Side-chain replacements in a minibinder against Kitasatospora spore-associated protein A

The target was spore-associated protein A from Kitasatospora: MRGLVRRIAPVLAAVTMAGGVTLASATNASASGWGCSGNEVSGSPYALPATGTAFSYVHLYWDASTGENCAVNVKAGSLYGVSTYTGITLIECSQTVGGGACTAIDENDDWKDYSYYAGPVRVSAAGHCIGVVAETENTANISALWQSQAFHCG

The starting minibinder was: EEVELDILIGNLNIVFKFKAKVKEEEVEEVAKEFIEEVVEKEGLSEKQKEALLEFLEEAMEYFKEKKPKKFRILFFIPKN

Computed backbone of the complex, before any changes:
Amino acid sequence: MRGLVRRIAPVLAAVTMAGGVTLASATNASASGWGCSGNEVSGSPYALPATGTAFSYVHLYWDASTGENCAVNVKAGSLYGVSTYTGITLIECSQTVGGGACTAIDENDDWKDYSYYAGPVRVSAAGHCIGVVAETENTANISALWQSQAFHCG
Amino acid sequence: EEVELDILIGNLNIVFKFKAKVKEEEVEEVAKEFIEEVVEKEGLSEKQKEALLEFLEEAMEYFKEKKPKKFRILFFIPKN
Repeated sequence: MRGLVRRIAPVLAAVTMAGGVTLASATNASASGWGCSGNEVSGSPYALPATGTAFSYVHLYWDASTGENCAVNVKAGSLYGVSTYTGITLIECSQTVGGGACTAIDENDDWKDYSYYAGPVRVSAAGHCIGVVAETENTANISALWQSQAFHCG
Repeated sequence: EEVELDILIGNLNIVFKFKAKVKEEEVEEVAKEFIEEVVEKEGLSEKQKEALLEFLEEAMEYFKEKKPKKFRILFFIPKN
């Protein structure tokens, strides 16, 4: 019975498209964190795709008072207000040292057609790394997929 | 006993996904086969392959200790 071992379903993420790099001068950031509390972490926000015109940005927050990480995936530019597939997963890793694998010990997902943002999603990760997976489609169903390393360990 | 194995291998540009129910005793073999397929498809270096396999070994320590019914792992492809 060897057939069960060969279930490979790779998903090809959207690759950086040729075009000008533009830093959006007017982000959708506000005084609120889209339902997240705490402070936005160093390195946040993360563009989807990583280069070129962003479909969305992942914002990641840490609330020292609760020990919680919180993430949102916020639509950008021409996709803001336009319903497209938008997703965010936040994972508490078993790992305490970053850079490698993130073996999920807790996770929260929010993946649907959204006009403005996906999330917030939260995990308690004091003393552990977190991992993030996110996706945003444009109106032509081209996907920007993004996966972090195990990071923000602490 | 069967485990829901959910593996993502990727970076900032591309993510490969594997999801299946596998027998508990086959989890490590199946995960290794998926890693090797990604290595071949992306032309990853021997150092990158060795790093991913070392990450798998670490993840399997968690699996053997906790024996979760849902085993999800993110592997980030290291730079050369």

All structures and outcomes here were computed, and none was measured.

The first mutant, L8N/F75N, was predicted to bind far more weakly than the starting template. Binder Leu8 had rested against target Val133, while binder Phe75 had contacted target Ala101 and hydrogen-bonded through its backbone to target Gln147. No reliable complex emerged, perhaps because two nonpolar contacts became polar together.

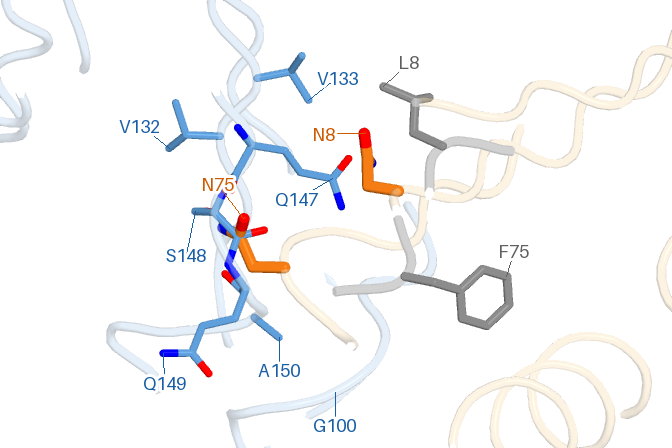
L8N/F75N overlaid on the template pose near target Val133 and Gln147, with old side chains gray, new ones orange and target residues blue. The close-ups each come from a single predicted structure, whose polar contacts are dashed; some don't hold up in repeat predictions, and the text doesn't count them.

Mutant Y62N/F76L showed a large loss in computed affinity. The binder's helical Tyr62 had covered target Ser94, Thr103 and Ile105, and its Phe76 had met target Ser148 and Gln149. The mutant could not be placed confidently, suggesting that at least one ring supplied needed surface.

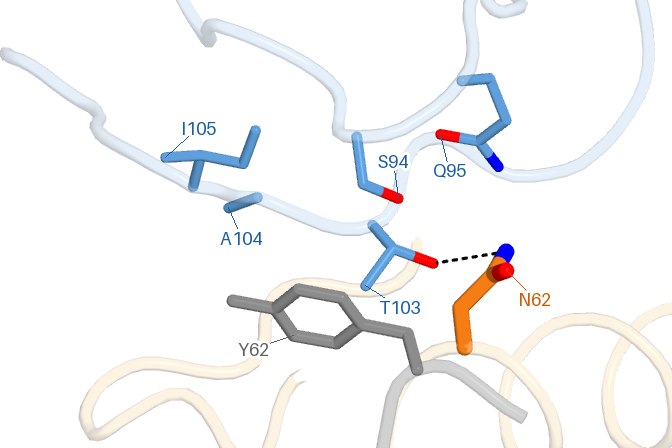
Y62N beside target Ser94, Thr103 and Ile105.

For K21Q/L74K, the modelled outcome was strongly negative for binding. Binder Lys21 had no consistent partner, whereas Leu74, on the third strand, had nestled among target Ile91, Val133 and Gln147 and paired backbones with target Cys102. A charge in that largely nonpolar site probably explained why no convincing complex formed.

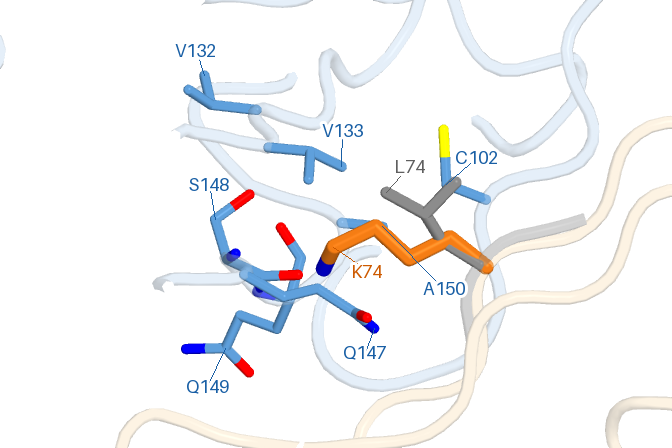
L74K overlaid on the template pose near target Cys102, Val133 and Gln147.

The predicted consequence of A20G/F71Y was a loss in binding. Binder Phe71 had leaned on target Thr103, while binder Ala20 had made no lasting contact. The mutant's placement was uncertain. The added hydroxyl may have fitted poorly, or glycine may have loosened the binder's second strand.

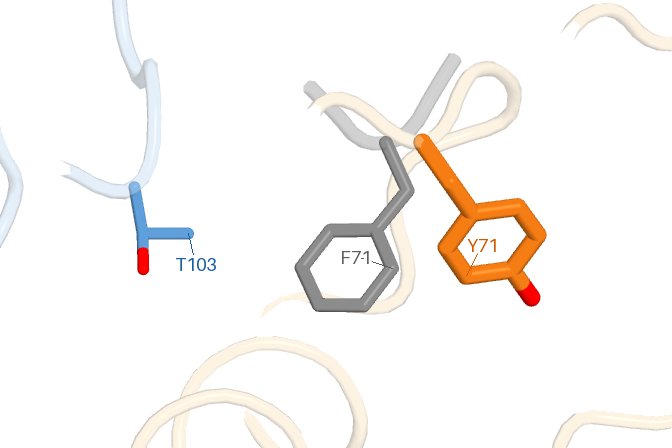
F71Y overlaid on the template pose beside target Thr103.

L12N was predicted to enhance affinity and became the template. The binder's loop leucine had lain against target Trp146. Asparagine met target Ala50 instead, and binder Leu74 gained contact with target Gly131. A polar side chain may have suited this loop better than a greasy one.

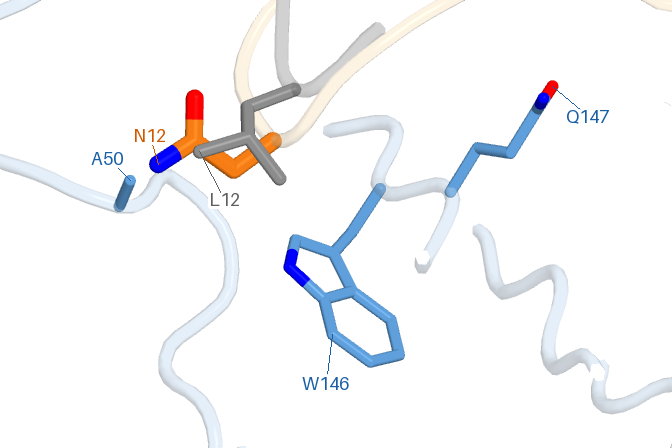
L12N near target Ala50, Trp146 and Gln147.

Mutant A51K/F55D brought a gain in computed affinity and was carried forward. In the binder's second helix, Phe55 had contacted target Gly100. Asp55 lay against target Ala101, and Lys51 grazed target Gly99 and Gly100, where alanine had made no regular contact. The binder shifted, and its Leu74 left target Gly131. Polar residues may have sat more comfortably beside this target loop, though neither replacement was tested alone.

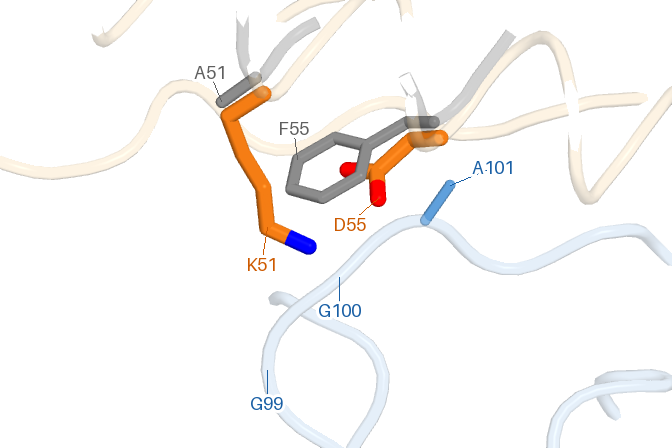
A51K/F55D beside target Gly99, Gly100 and Ala101.

Against that template, D55E/Y62L was computed to be much worse for binding. Binder Glu55 kept the contact with target Ala101, hydrogen-bonded to its backbone and reached target Gly100. However, the binder moved, and its Leu62 retained only target Thr103, losing Ser94 and Ile105. Losing tyrosine's broad coverage probably outweighed the new bond.

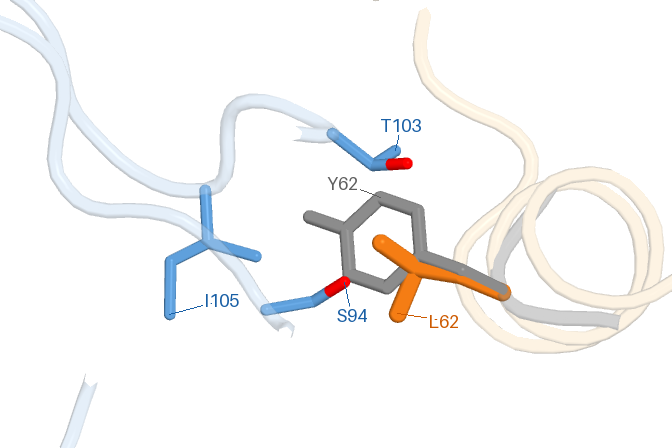
Y62L near target Ser94, Thr103 and Ile105, with the template overlaid on the new pose.

The modelled effect of V15I/K17P was a gain in binding, and both replacements joined the template. Binder Ile15 kept valine's contact with target Leu145 and added target Gln147. Binder Lys17 had skimmed target Glu135, whereas proline brushed target Val5. Salt bridges from binder Lys70 to target Glu107 and binder Arg72 to target Asp109 disappeared. Isoleucine's extra bulk or proline's rigidity may have more than compensated.

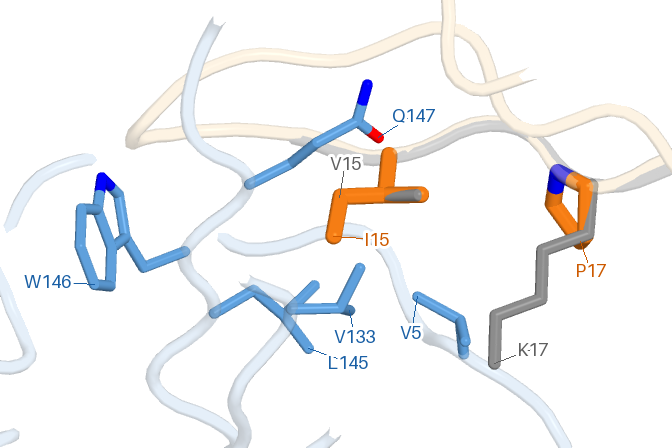
V15I/K17P near target Val5, Leu145 and Gln147, with the previous template overlaid on the new pose.

D55H/F75Y was predicted to reduce affinity sharply. Binder Asp55 and Phe75 had both contacted target Ala101, and the mutant found no dependable docking position. Two larger side chains may have crowded that small residue.

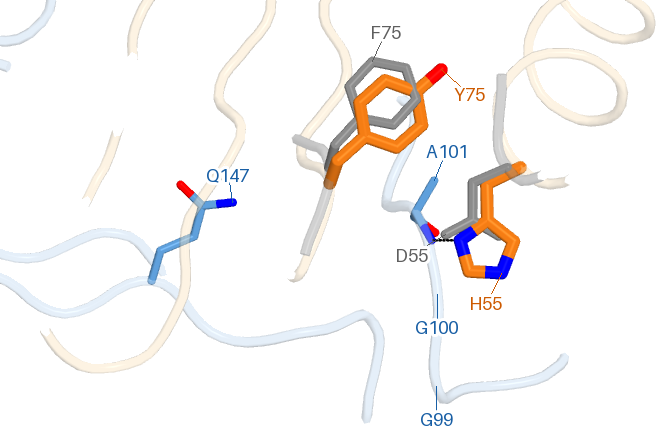
D55H/F75Y near target Gly100, Ala101 and Gln147.

Mutant N11S showed essentially no change in computed affinity and was not retained. Like asparagine, binder Ser11 paired backbones with target Gln147, a bond needing no particular side chain. New hydrogen bonds from binder Asn12 to target Trp146 and binder Asn13 to target Leu145 brought no evident benefit.

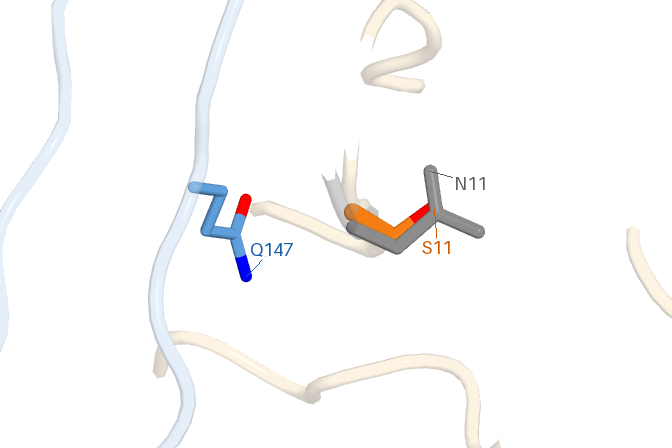
N11S beside target Gln147.

For N11D/L74I, the predicted outcome was strongly negative for binding. Both positions kept their backbone bonds, but binder Ile74 lost target Val133 while holding Ile91 and Gln147, and binder Asn12 lost target Ala50. Branching nearer the backbone may have spoiled the fit at 74, although the new charge at 11 could also have mattered.

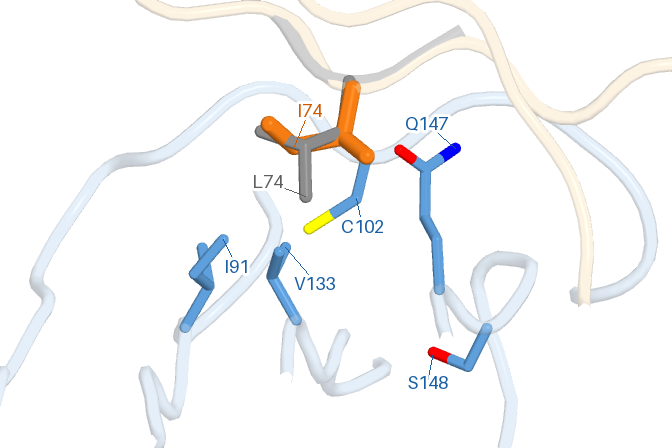
L74I among target Ile91, Cys102, Val133 and Gln147.

The computed consequence of G10H/I73L was a large loss in binding. Binder Gly10 had only grazed target Gln147, and binder Ile73 had lightly met target Ala101, Cys102 and Thr103. Such faint contacts did not explain the absence of a credible complex.

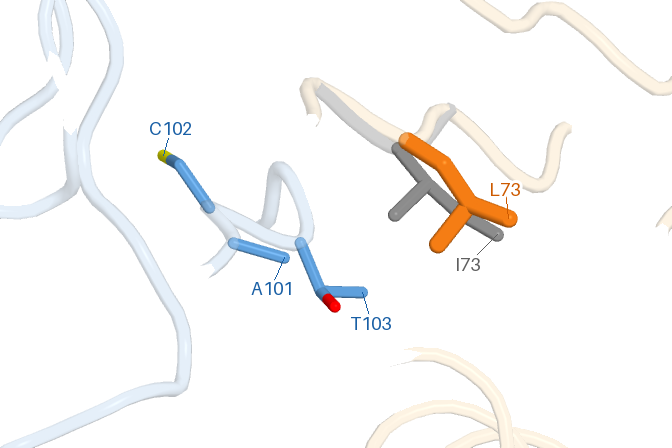
I73L overlaid on the template pose near target Ala101, Cys102 and Thr103.

N12E/P17N was predicted to preserve affinity, and the template stood. Binder Asn12 had by then contacted both target Ala50 and Trp146, and glutamate kept only the latter. Binder position 17 exchanged a glancing contact with target Val5 for one with Arg7. Both positions appeared to tolerate polar alternatives.

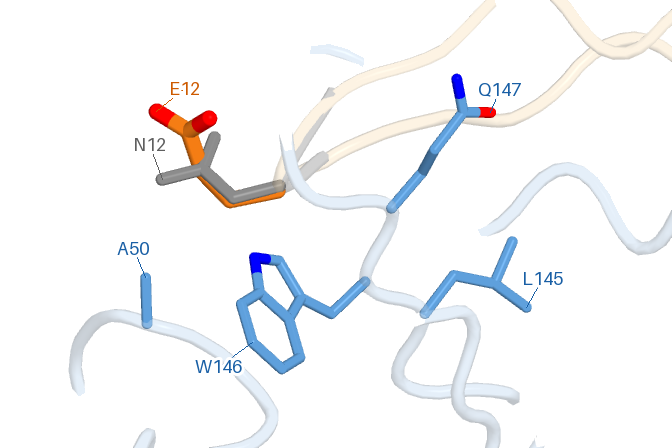
N12E near target Ala50 and Trp146.

Mutant N12P/F16H showed a loss in modelled affinity. Binder Pro12 kept target Trp146 but not Ala50, and neighbouring binder Asn11 lost its backbone bond to target Gln147. Proline may have constrained the loop unfavorably. Binder position 16 had no persistent target contact before or after, though histidine could have affected the fold.

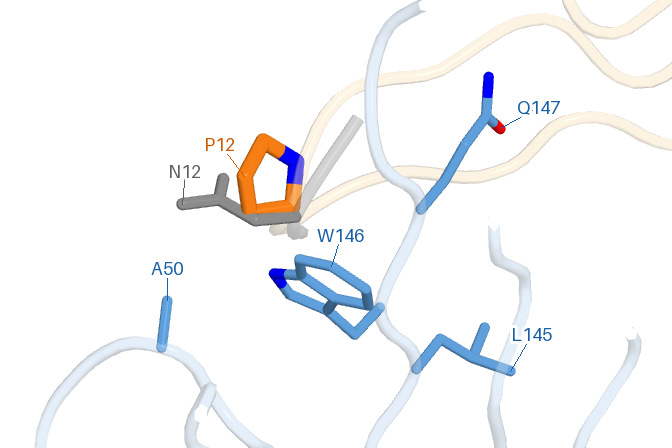
N12P near target Ala50, Trp146 and Gln147.

For L8T/F16Q, the computed outcome was flat for binding, and neither replacement was kept. Binder Thr8 traded leucine's contact with target Val133 for a hydrogen bond to target Gln147, while binder position 16 remained uninvolved. Binder Ile15 also reached target Trp146, and binder Leu74 settled against target Cys102 and Gly131, perhaps helping to balance the exchange.

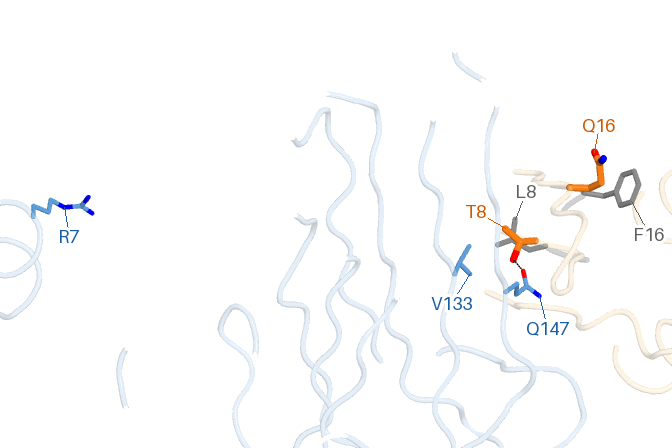
L8T/F16Q with target Arg7, Val133 and Gln147.

The predicted effect of Y62T/L74W was a large loss in binding. Binder Trp74 kept its backbone bond and spread across target Thr89, Ile91, Gly131, Val132 and Val133, but left Gln147. Binder Thr62 scarcely reached target Ser94 and Thr103 and lost Ile105. The binder shifted, its Asp55 leaving target Ala101 and its Lys70 regaining the salt bridge to target Glu107. The added contacts apparently could not offset the displacement and the missing tyrosine.

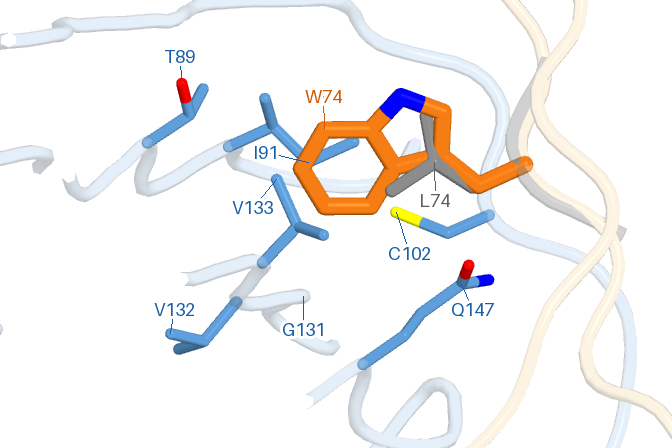
L74W among target Thr89, Ile91, Val133 and Gln147.

The best design carried L12N/V15I/K17P/A51K/F55D and was predicted to bind far better than the start, with a confidently modelled interface: EEVELDILIGNNNIIFPFKAKVKEEEVEEVAKEFIEEVVEKEGLSEKQKEKLLEDLEEAMEYFKEKKPKKFRILFFIPKN

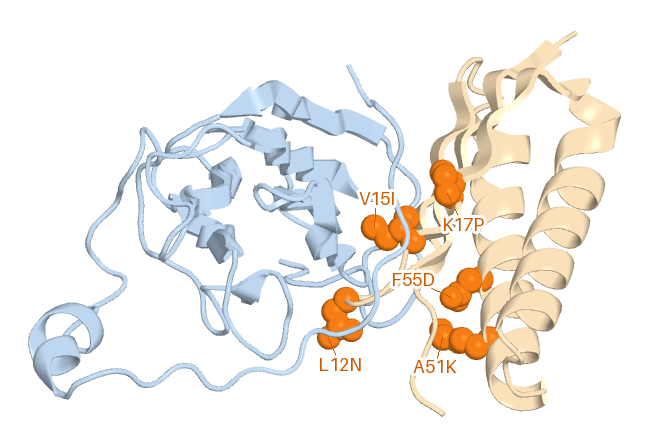
The final complex, with the target pale blue, the binder pale orange and side chains differing from the start as orange spheres.

Overall, the predictions favored a binder strand pairing backbones with target Cys102 and Ala104, with the binder's Leu74 against target Ile91, Val133 and Gln147 and its Arg72 bridging to target Glu107. They also favored a broad aromatic at binder position 62 and phenylalanines at 71, 75 and 76, although these positions, like 74, were changed only in double mutants. Elsewhere on the binder, they preferred a polar residue at 12, an intact backbone bond from 11 to target Gln147, Ile15 together with Pro17, and Lys51 together with Asp55. Position 8 accommodated leucine or threonine. The replacements to avoid, on evidence from paired changes, were smaller side chains at 62, charged, beta-branched or oversized ones at 74, and proline at 12.